# Nanobody variants against the molybdate transport system regulatory protein

The starting design is a 119-residue nanobody that lays its CDR3 along a strand of the molybdate transport system regulatory protein, while CDR2 and nearby framework cover an adjacent helix.

Target sequence: MTKSPNDQPRADAPAPAQAQKPARPDVRFRMRIIQDGTIALGPGKVSLLEAVREHGSISAAARSLNMSYRRAWLLMDELNRALASPATVSEHGGQSGGGSMLTPVGEEIVRLYRSIEARAAAVCEAEIEALVKLVKT

Starting nanobody: QWQLVESGGGLVQAGGSLRLSCTASGFTGTIVARGWYRQTAGNEREWVAFIYSNGLIFYADSVKGRFTISRDNAKNTVYLQMNSLKPEDTAVYYCAAQVYGGKGNYIYWGQGTPVTVSS

Modelled complex:
């Protein structure tokens, strides 16, 4: 998953007595599909799918997300168990040490999720702007 | 011993058609889906079309409207009809099967079928 690189975080010590120009609030949609009290699908699992697609394994995906392998594996397992058809498969011939990739179901999940985000942001731009103006500066 | 036997590739002019076939045999797990990936030199394999045991069919955006996947259960064979072929469709096409073996889902690959679309 690509971070938004345009606004650099403040990493240095604050300048004495002079504040930086205020940054605009960061607005993020965090849609979740909840089934039986469990998050079947949400931004974390979608980001994990994107990382697996990019890096070709759960371990490399986990590293790219600053996440332990065990946590990534558990999230992926939980995701696949919540779906009618799995979002990922292992490479043929081995369960351990092999790569992972998205199924067409996994690809469609990512596509739809990111499309919903983009469309919601576009359609609700005025409302989002109005909410942002209410946020304390 | 499992097999995925492919046929149907070759050289074709742009705008032409080809039909790929893939026959599965010898799998001990449950085949959940069958279809094709393709790979161009120096690139990762990308999925093209899949048909699932529950009847769902998926196509990559780049082939929608031009490619049609179908199956013949009596022959345990899936077909990919590729129409209106473009030079960008040139690749090695790999038949693939998604198989559930009780402890996980795995993908299995055929030998690959070269397809060349000349301009």
């Amino acid at each position: 998953m690509t971070k938004s690189p345009n606004d650099q975080p403040r990493a240095d010590a604050p300048a004495p007595a002079q504040a930086q120009k205020p940054a605009r609030p960061d607005v993020r949609f965090r849609m979740r599909i909840i089934q039986d009290g469990t998050i079947a699908l949400g931004p974390g699992k979608v980001s994990l799918l994107e990382a697996v697609r990019e890096h070709g394994s759960i371990s490399a995906a986990a590293r790219s997300l600053n996440m332990s392998y065990r946590r990534a594996w558990l999230l992926m397992d939980e995701l696949n168990r919540a779906l009618a058809s799995p979002a990922t498969v292992s490479e043929h011939g081995g369960q351990s040490g092999g790569g992972s990739m998205l199924t067409p179901v996994g690809e469609e999940i990512v596509r739809l999720y990111r499309s919903i985000e983009a469309r919601a942001a576009a359609v609700c731009e005025a409302e989002i702007e109005a909410l942002v103006k209410l946020v304390k500066t | 011993q499992w097999q995925l036997v492919e046929s149907g590739g070759g050289l074709v002019q742009a705008g032409g058609s080809l039909r790929l076939s893939c026959t599965a045999s010898g799998f001990t797990g449950t085949i959940v889906a069958r279809g094709w990936y393709r790979q161009t030199a120096g690139n990762e394999r990308e999925w093209v079309a899949f048909i699932y045991s529950n009847g769902l069919i998926f196509y990559a955006d780049s082939v929608k409207g031009r490619f049609t996947i179908s199956r013949d259960n009596a022959k345990n064979t899936v077909y990919l009809q590729m129409n209106s072929l473009k030079p960008e469709d040139t690749a090695v096409y790999y038949c693939a099967a998604q198989v559930y073996g009780g402890k996980g889902n795995y993908i299995y690959w055929g030998q690959g079928t070269p397809v060349t679309v000349s301009s």

All structures and outcomes here are predictions about the interface, with no experiment behind them. Numbering is sequential along each chain and follows no antibody scheme.

The nanobody's Asn105 and Ile107 form backbone hydrogen bonds with target Ser90, and its Gln98 rests against target Val89 and Thr103. Its Trp47, Phe50 and Phe58 surround target Pro104 on the helix, while its Tyr37 and Trp109 meet target Met101. Each variant alters the best nanobody so far, called the reference, and is compared with it.

## 1. p.Phe58Leu

This CDR2 substitution ties with the reference in silico and is not kept. Phe58 lies against target Pro104, Val105 and Glu108, whereas leucine meets Pro86 and Thr103 in a different pose, so the comparison involves more than side-chain size.

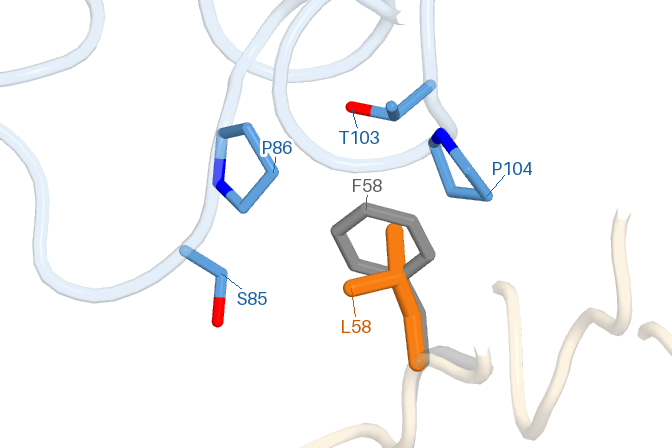
p.Phe58Leu (old side chain gray, new orange) with target Ser85, Pro86, Thr103 and Pro104 (blue), the old binder overlaid on the new pose. Throughout, dashed lines are the polar contacts of just the one model drawn; the description keeps to bonds found in a majority of the models.

## 2. p.Tyr106Asn

The variant underperforms in silico. CDR3's Tyr106 leans on target Ser90, and with asparagine the nanobody cannot be placed reliably. A small amide may offer too little surface to the strand.

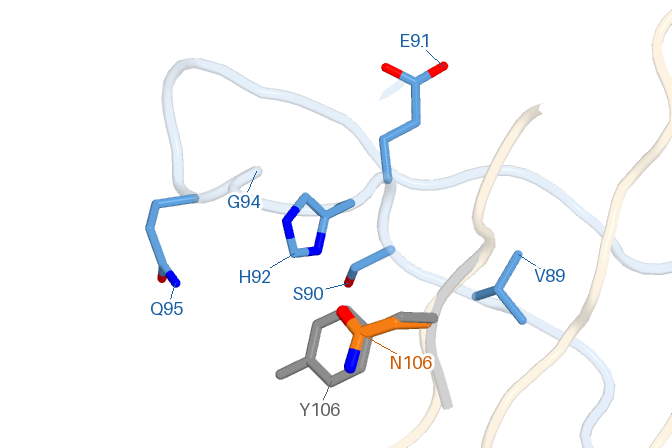
p.Tyr106Asn beside target Ser90, Glu91 and His92.

## 3. p.Gln98Ile

Isoleucine here outperforms glutamine in silico, giving a new reference. This CDR3 position still touches target Val89 and Thr103, whose methyl groups plausibly suit a branched hydrocarbon better than a polar amide. Elsewhere, binder Val32 gains contact with target Pro86, and binder Trp47 loses target Glu107.

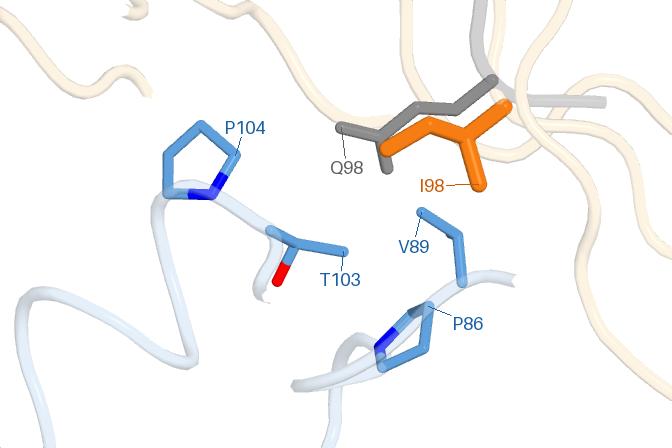
p.Gln98Ile with target Pro86, Val89, Thr103 and Pro104.

## 4. p.Lys103Leu

Performance in silico is essentially unchanged, and the reference stays. Neither side chain at this CDR3 position holds a lasting target contact, which probably explains why losing the charge matters little.

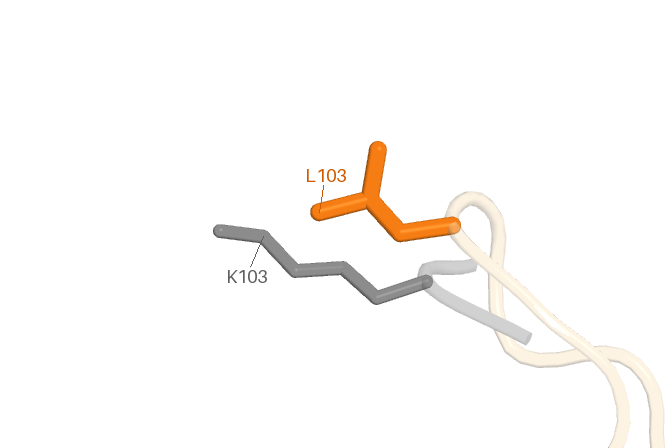
p.Lys103Leu, with no target residue near enough to draw.

## 5. p.Ile98Lys and p.Asn105Gln

Together these underperform in silico. In a different pose, Lys98 trades packing against target Val89 and Thr103 for a hydrogen bond to the target's Leu102 backbone. Gln105 leaves target Pro86, Val89 and Ser90 for Arg53 and Met101, pairing backbones with Arg53. A charge at a largely nonpolar site could drive the rearrangement, but neither substitution is tested alone.

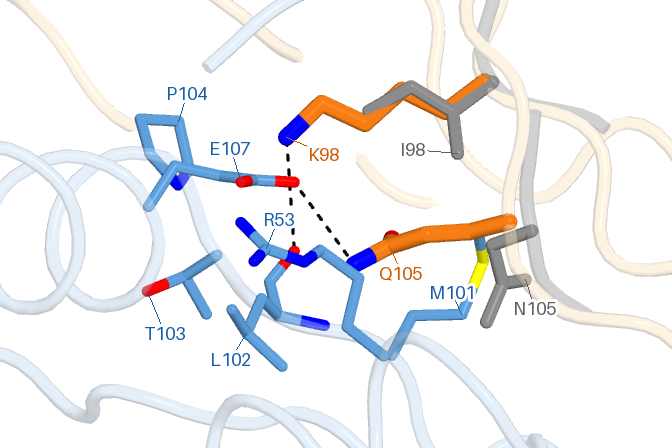
p.Ile98Lys and p.Asn105Gln with target Arg53, Met101 and Leu102, the old binder overlaid on the new pose.

## 6. p.Asn105Thr and p.Ile107Leu

This pair underperforms in silico by a wide margin. Thr105 retains asparagine's contacts, and both positions still pair with the backbone of target Ser90. Leu107 keeps target Val89 but exchanges Glu91 for Met101. Binder Trp47 regains target Glu107, while binder Val32 loses Pro86. Such modest changes do not readily explain so large a drop.

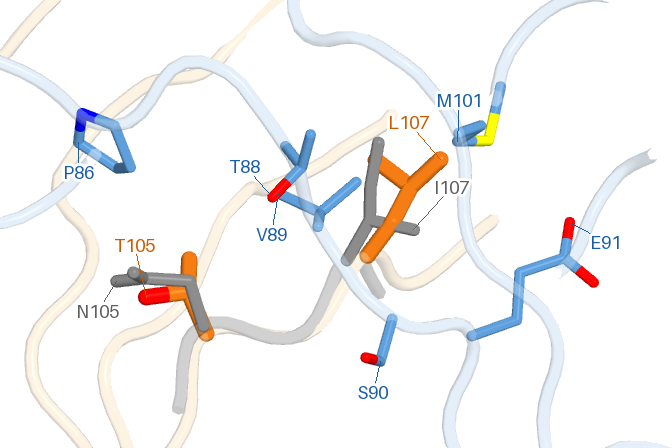
p.Asn105Thr and p.Ile107Leu with target Pro86, Val89, Ser90, Glu91 and Met101.

## 7. p.Tyr106Leu

Leucine underperforms the reference's tyrosine in silico. Both touch target Ser90, so the contacts leave the loss unexplained. Perhaps a flat ring covers this strand better than a branched aliphatic group.

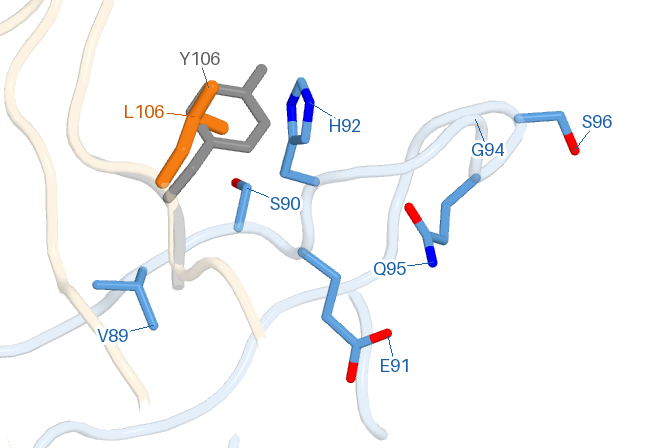
p.Tyr106Leu near target Ser90, His92 and Gln95.

## 8. p.Ile107Asn

In silico, this variant underperforms severely. The pose shifts, and Asn107 loses packing against target Glu91 while keeping Val89 and the Ser90 backbone bond. It adds a backbone bond to target His92, which apparently cannot repay the loss of isoleucine's nonpolar bulk.

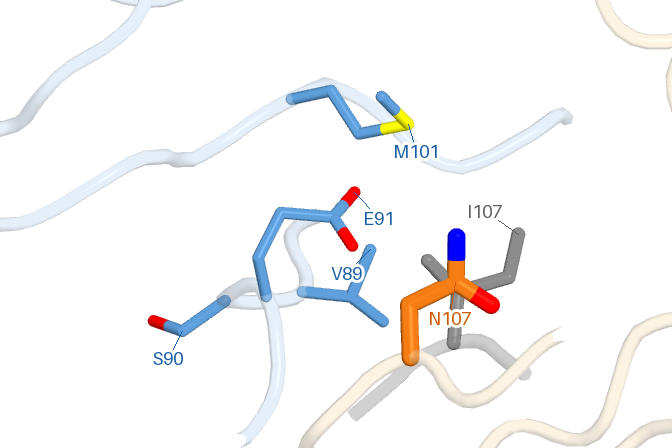
p.Ile107Asn among target Val89, Ser90, Glu91 and Met101.

## 9. p.Asn54Val and p.Tyr106Leu

The combination underperforms in silico. CDR2 position 54 only grazes target Ala84 and Ser85 with either residue, Leu106 stays on target Ser90, and binder Tyr52 gains a hydrogen bond to target Thr103. Since p.Tyr106Leu also underperforms alone, it is the likelier cause.

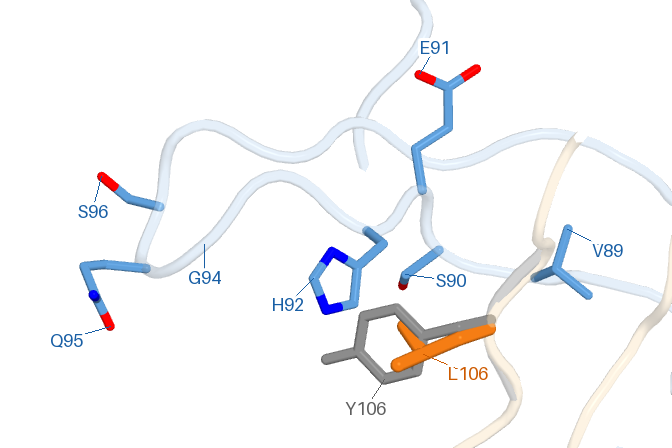
p.Tyr106Leu alongside target Ser90, Glu91 and His92.

## 10. p.Phe50Glu and p.Tyr106Thr

With both substitutions, the nanobody heavily underperforms in silico. The reference's Phe50 covers target Pro104 and its Tyr106 covers target Ser90, but the variant has no dependable pose. Removing a ring from both the helix and strand patches may weaken two supports at once, though their shares cannot be separated.

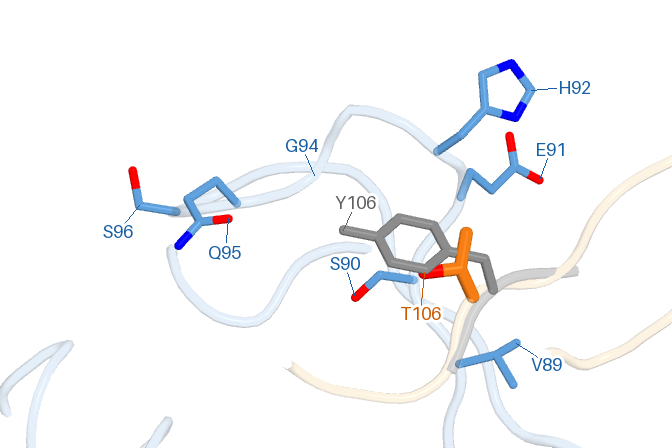
p.Tyr106Thr with target Val89, Ser90, Glu91 and His92.

## 11. p.Lys103Gln

This variant is level with the reference in silico and is set aside. Glutamine, like lysine and leucine, finds no consistent partner on the target, suggesting a tolerant position.

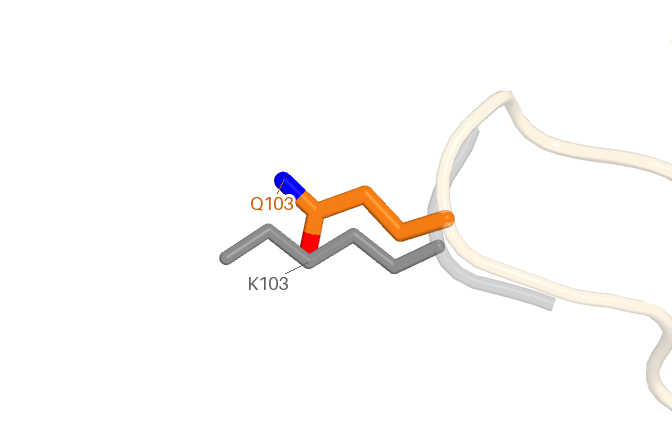
p.Lys103Gln, with no target residue within drawing range.

## 12. p.Phe58Leu

Made alongside Ile98, this substitution outperforms the reference in silico and is carried forward. Leu58 keeps phenylalanine's contacts with target Pro104, Val105 and Glu108. Binder Trp47 picks up target Glu107, binder Val32 loses target Pro86, and binder Lys64 approaches the similarly positive target Arg111.

In variant 1, the same substitution changes the pose and only ties. Ile98 may hold the nanobody in place so that the smaller leucine can settle against the helix. A neutral result evidently need not carry over to another background.

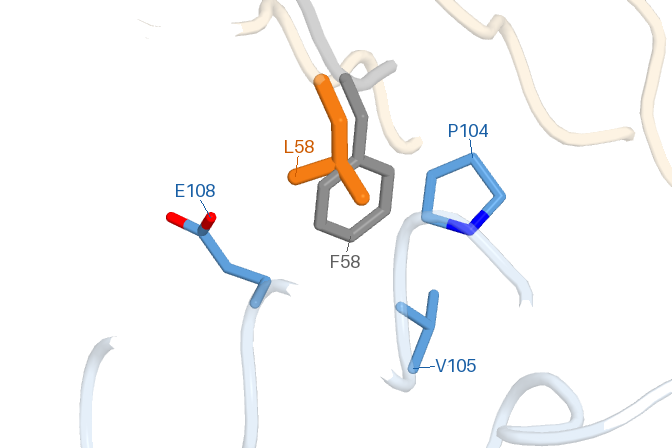
p.Phe58Leu against target Pro104, Val105 and Glu108.

## 13. p.Tyr106Lys and p.Ile107Val

The double variant greatly underperforms in silico. Tyr106 touches target Ser90 and His92 in this reference, but lysine keeps only His92. Val107 preserves isoleucine's contacts and adds a backbone bond to target His92, while binder Asn105 gains target Val89. The lost ring, the lost methyl group or both could be responsible.

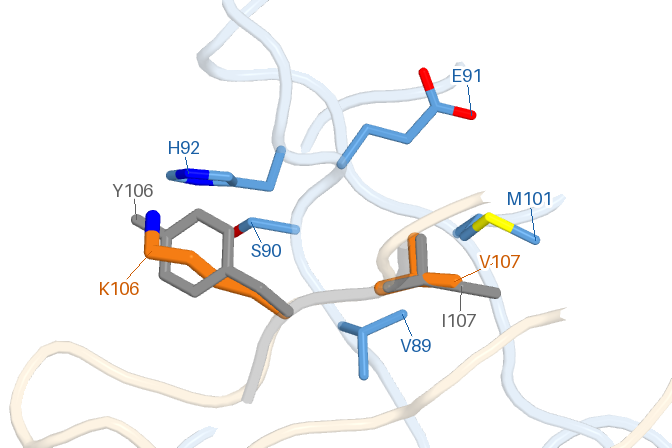
p.Tyr106Lys and p.Ile107Val with target Val89, Ser90, Glu91, His92 and Met101.

## 14. p.Ile107Phe

Phenylalanine underperforms sharply in silico. It retains target Val89 and the Ser90 backbone bond but swaps Glu91 for Met101. Since both asparagine and phenylalanine do badly alone, this position seems to need isoleucine's shape as well as its hydrophobicity.

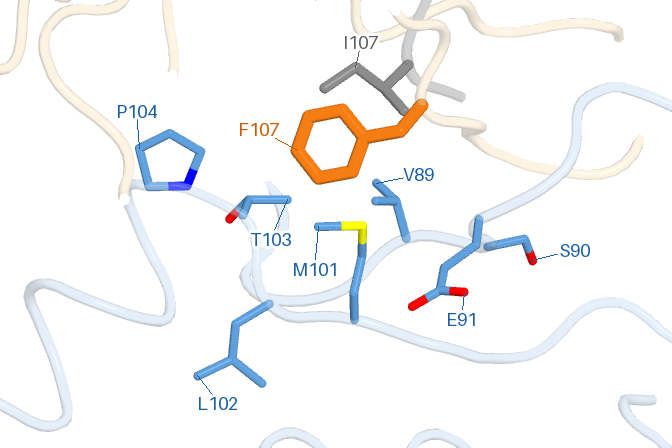
p.Ile107Phe among target Val89, Ser90, Glu91 and Met101.

## 15. p.Ala33Gly and p.Asn105Tyr

This pair outperforms the reference in silico, and both substitutions are kept. CDR1 position 33 has no persistent target contact before or after. Tyr105, like asparagine, touches target Pro86 and pairs with the Ser90 backbone. Aromatic rings often stack well on proline, and glycine might relax CDR1, but the unchanged contacts single out neither explanation.

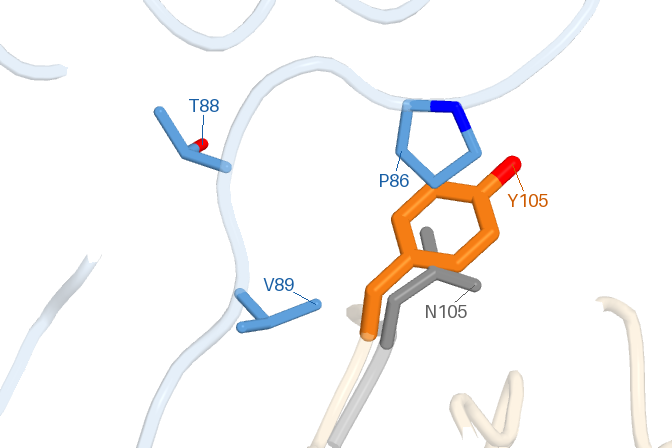
p.Asn105Tyr beside target Pro86, Thr88 and Val89.

## 16. p.Gly104Arg and p.Tyr105Asn

The result in silico is about even, so the reference stands. Arg104 brushes target Ser90, where glycine has no stable contact, and Asn105 keeps target Pro86 and the Ser90 backbone bond. Either tyrosine adds little or arginine offsets its removal, so credit for the previous gain remains unsettled.

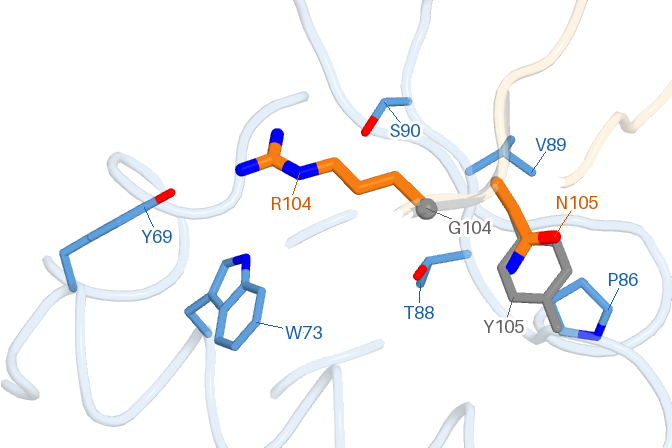
p.Gly104Arg and p.Tyr105Asn with target Pro86, Thr88, Val89 and Ser90.

## 17. p.Phe50Lys

Lysine here underperforms drastically in silico. It still reaches target Pro104, but binder Tyr37, Trp47 and Leu58 lose target Met101, Glu107 and Val105, respectively. A new hydrogen bond from binder Tyr100 to target Arg81 and contact between binder Tyr105 and target Asn80 do not compensate. Replacing the ring with a charge probably disturbs the whole nonpolar cluster.

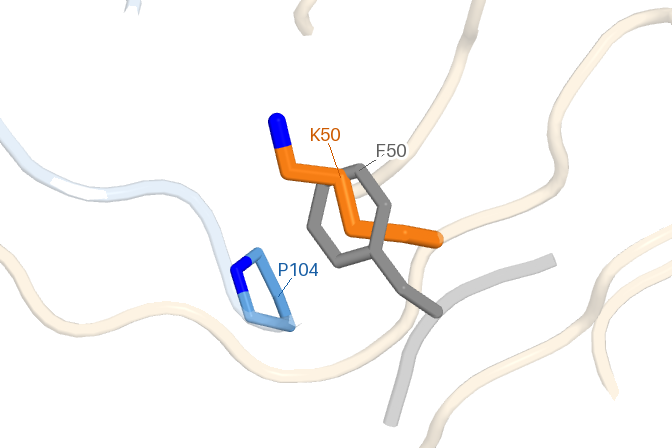
p.Phe50Lys next to target Pro104.

## The best design and what this target wants

Variant 15 is the best overall and far outperforms the start in silico, with a confidently predicted interface. It carries p.Ala33Gly, p.Phe58Leu, p.Gln98Ile and p.Asn105Tyr.

Final nanobody: QWQLVESGGGLVQAGGSLRLSCTASGFTGTIVGRGWYRQTAGNEREWVAFIYSNGLILYADSVKGRFTISRDNAKNTVYLQMNSLKPEDTAVYYCAAIVYGGKGYYIYWGQGTPVTVSS

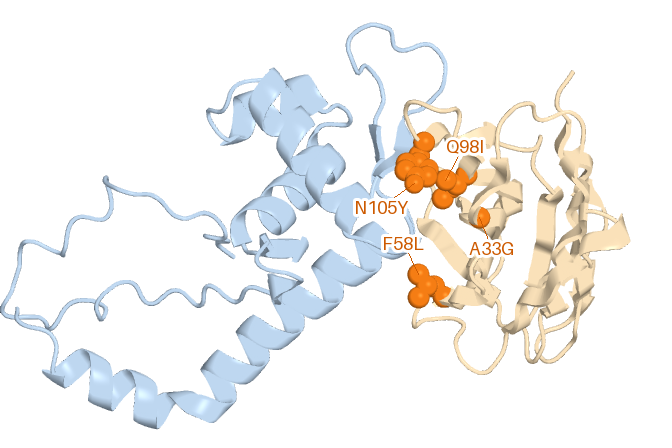
The final complex, with the target pale blue, the binder pale orange and side chains that differ from the start as orange spheres.

Along the strand, the predictions favor backbone pairing of binder positions 105 and 107 with target Ser90, supported by well-fitting side chains: isoleucine at 98 and 107 against target Val89, and tyrosine at 106 over Ser90. Position 105 accommodates tyrosine or asparagine, and binder position 103 tolerates every residue tried.

At the helix, they favor a nonpolar cover for target Pro104, with phenylalanine at 50 and, once Ile98 is present, leucine at 58. The final model also places binder Trp47 on that proline, binder Tyr37 and Trp109 on target Met101, and binder Asp61 in a salt bridge with target Arg111, although no variant tests these.

The predictions argue against a charge at binder position 50, and possibly at 98, and against replacing Tyr106 or Ile107, even when the backbone hydrogen bonds survive.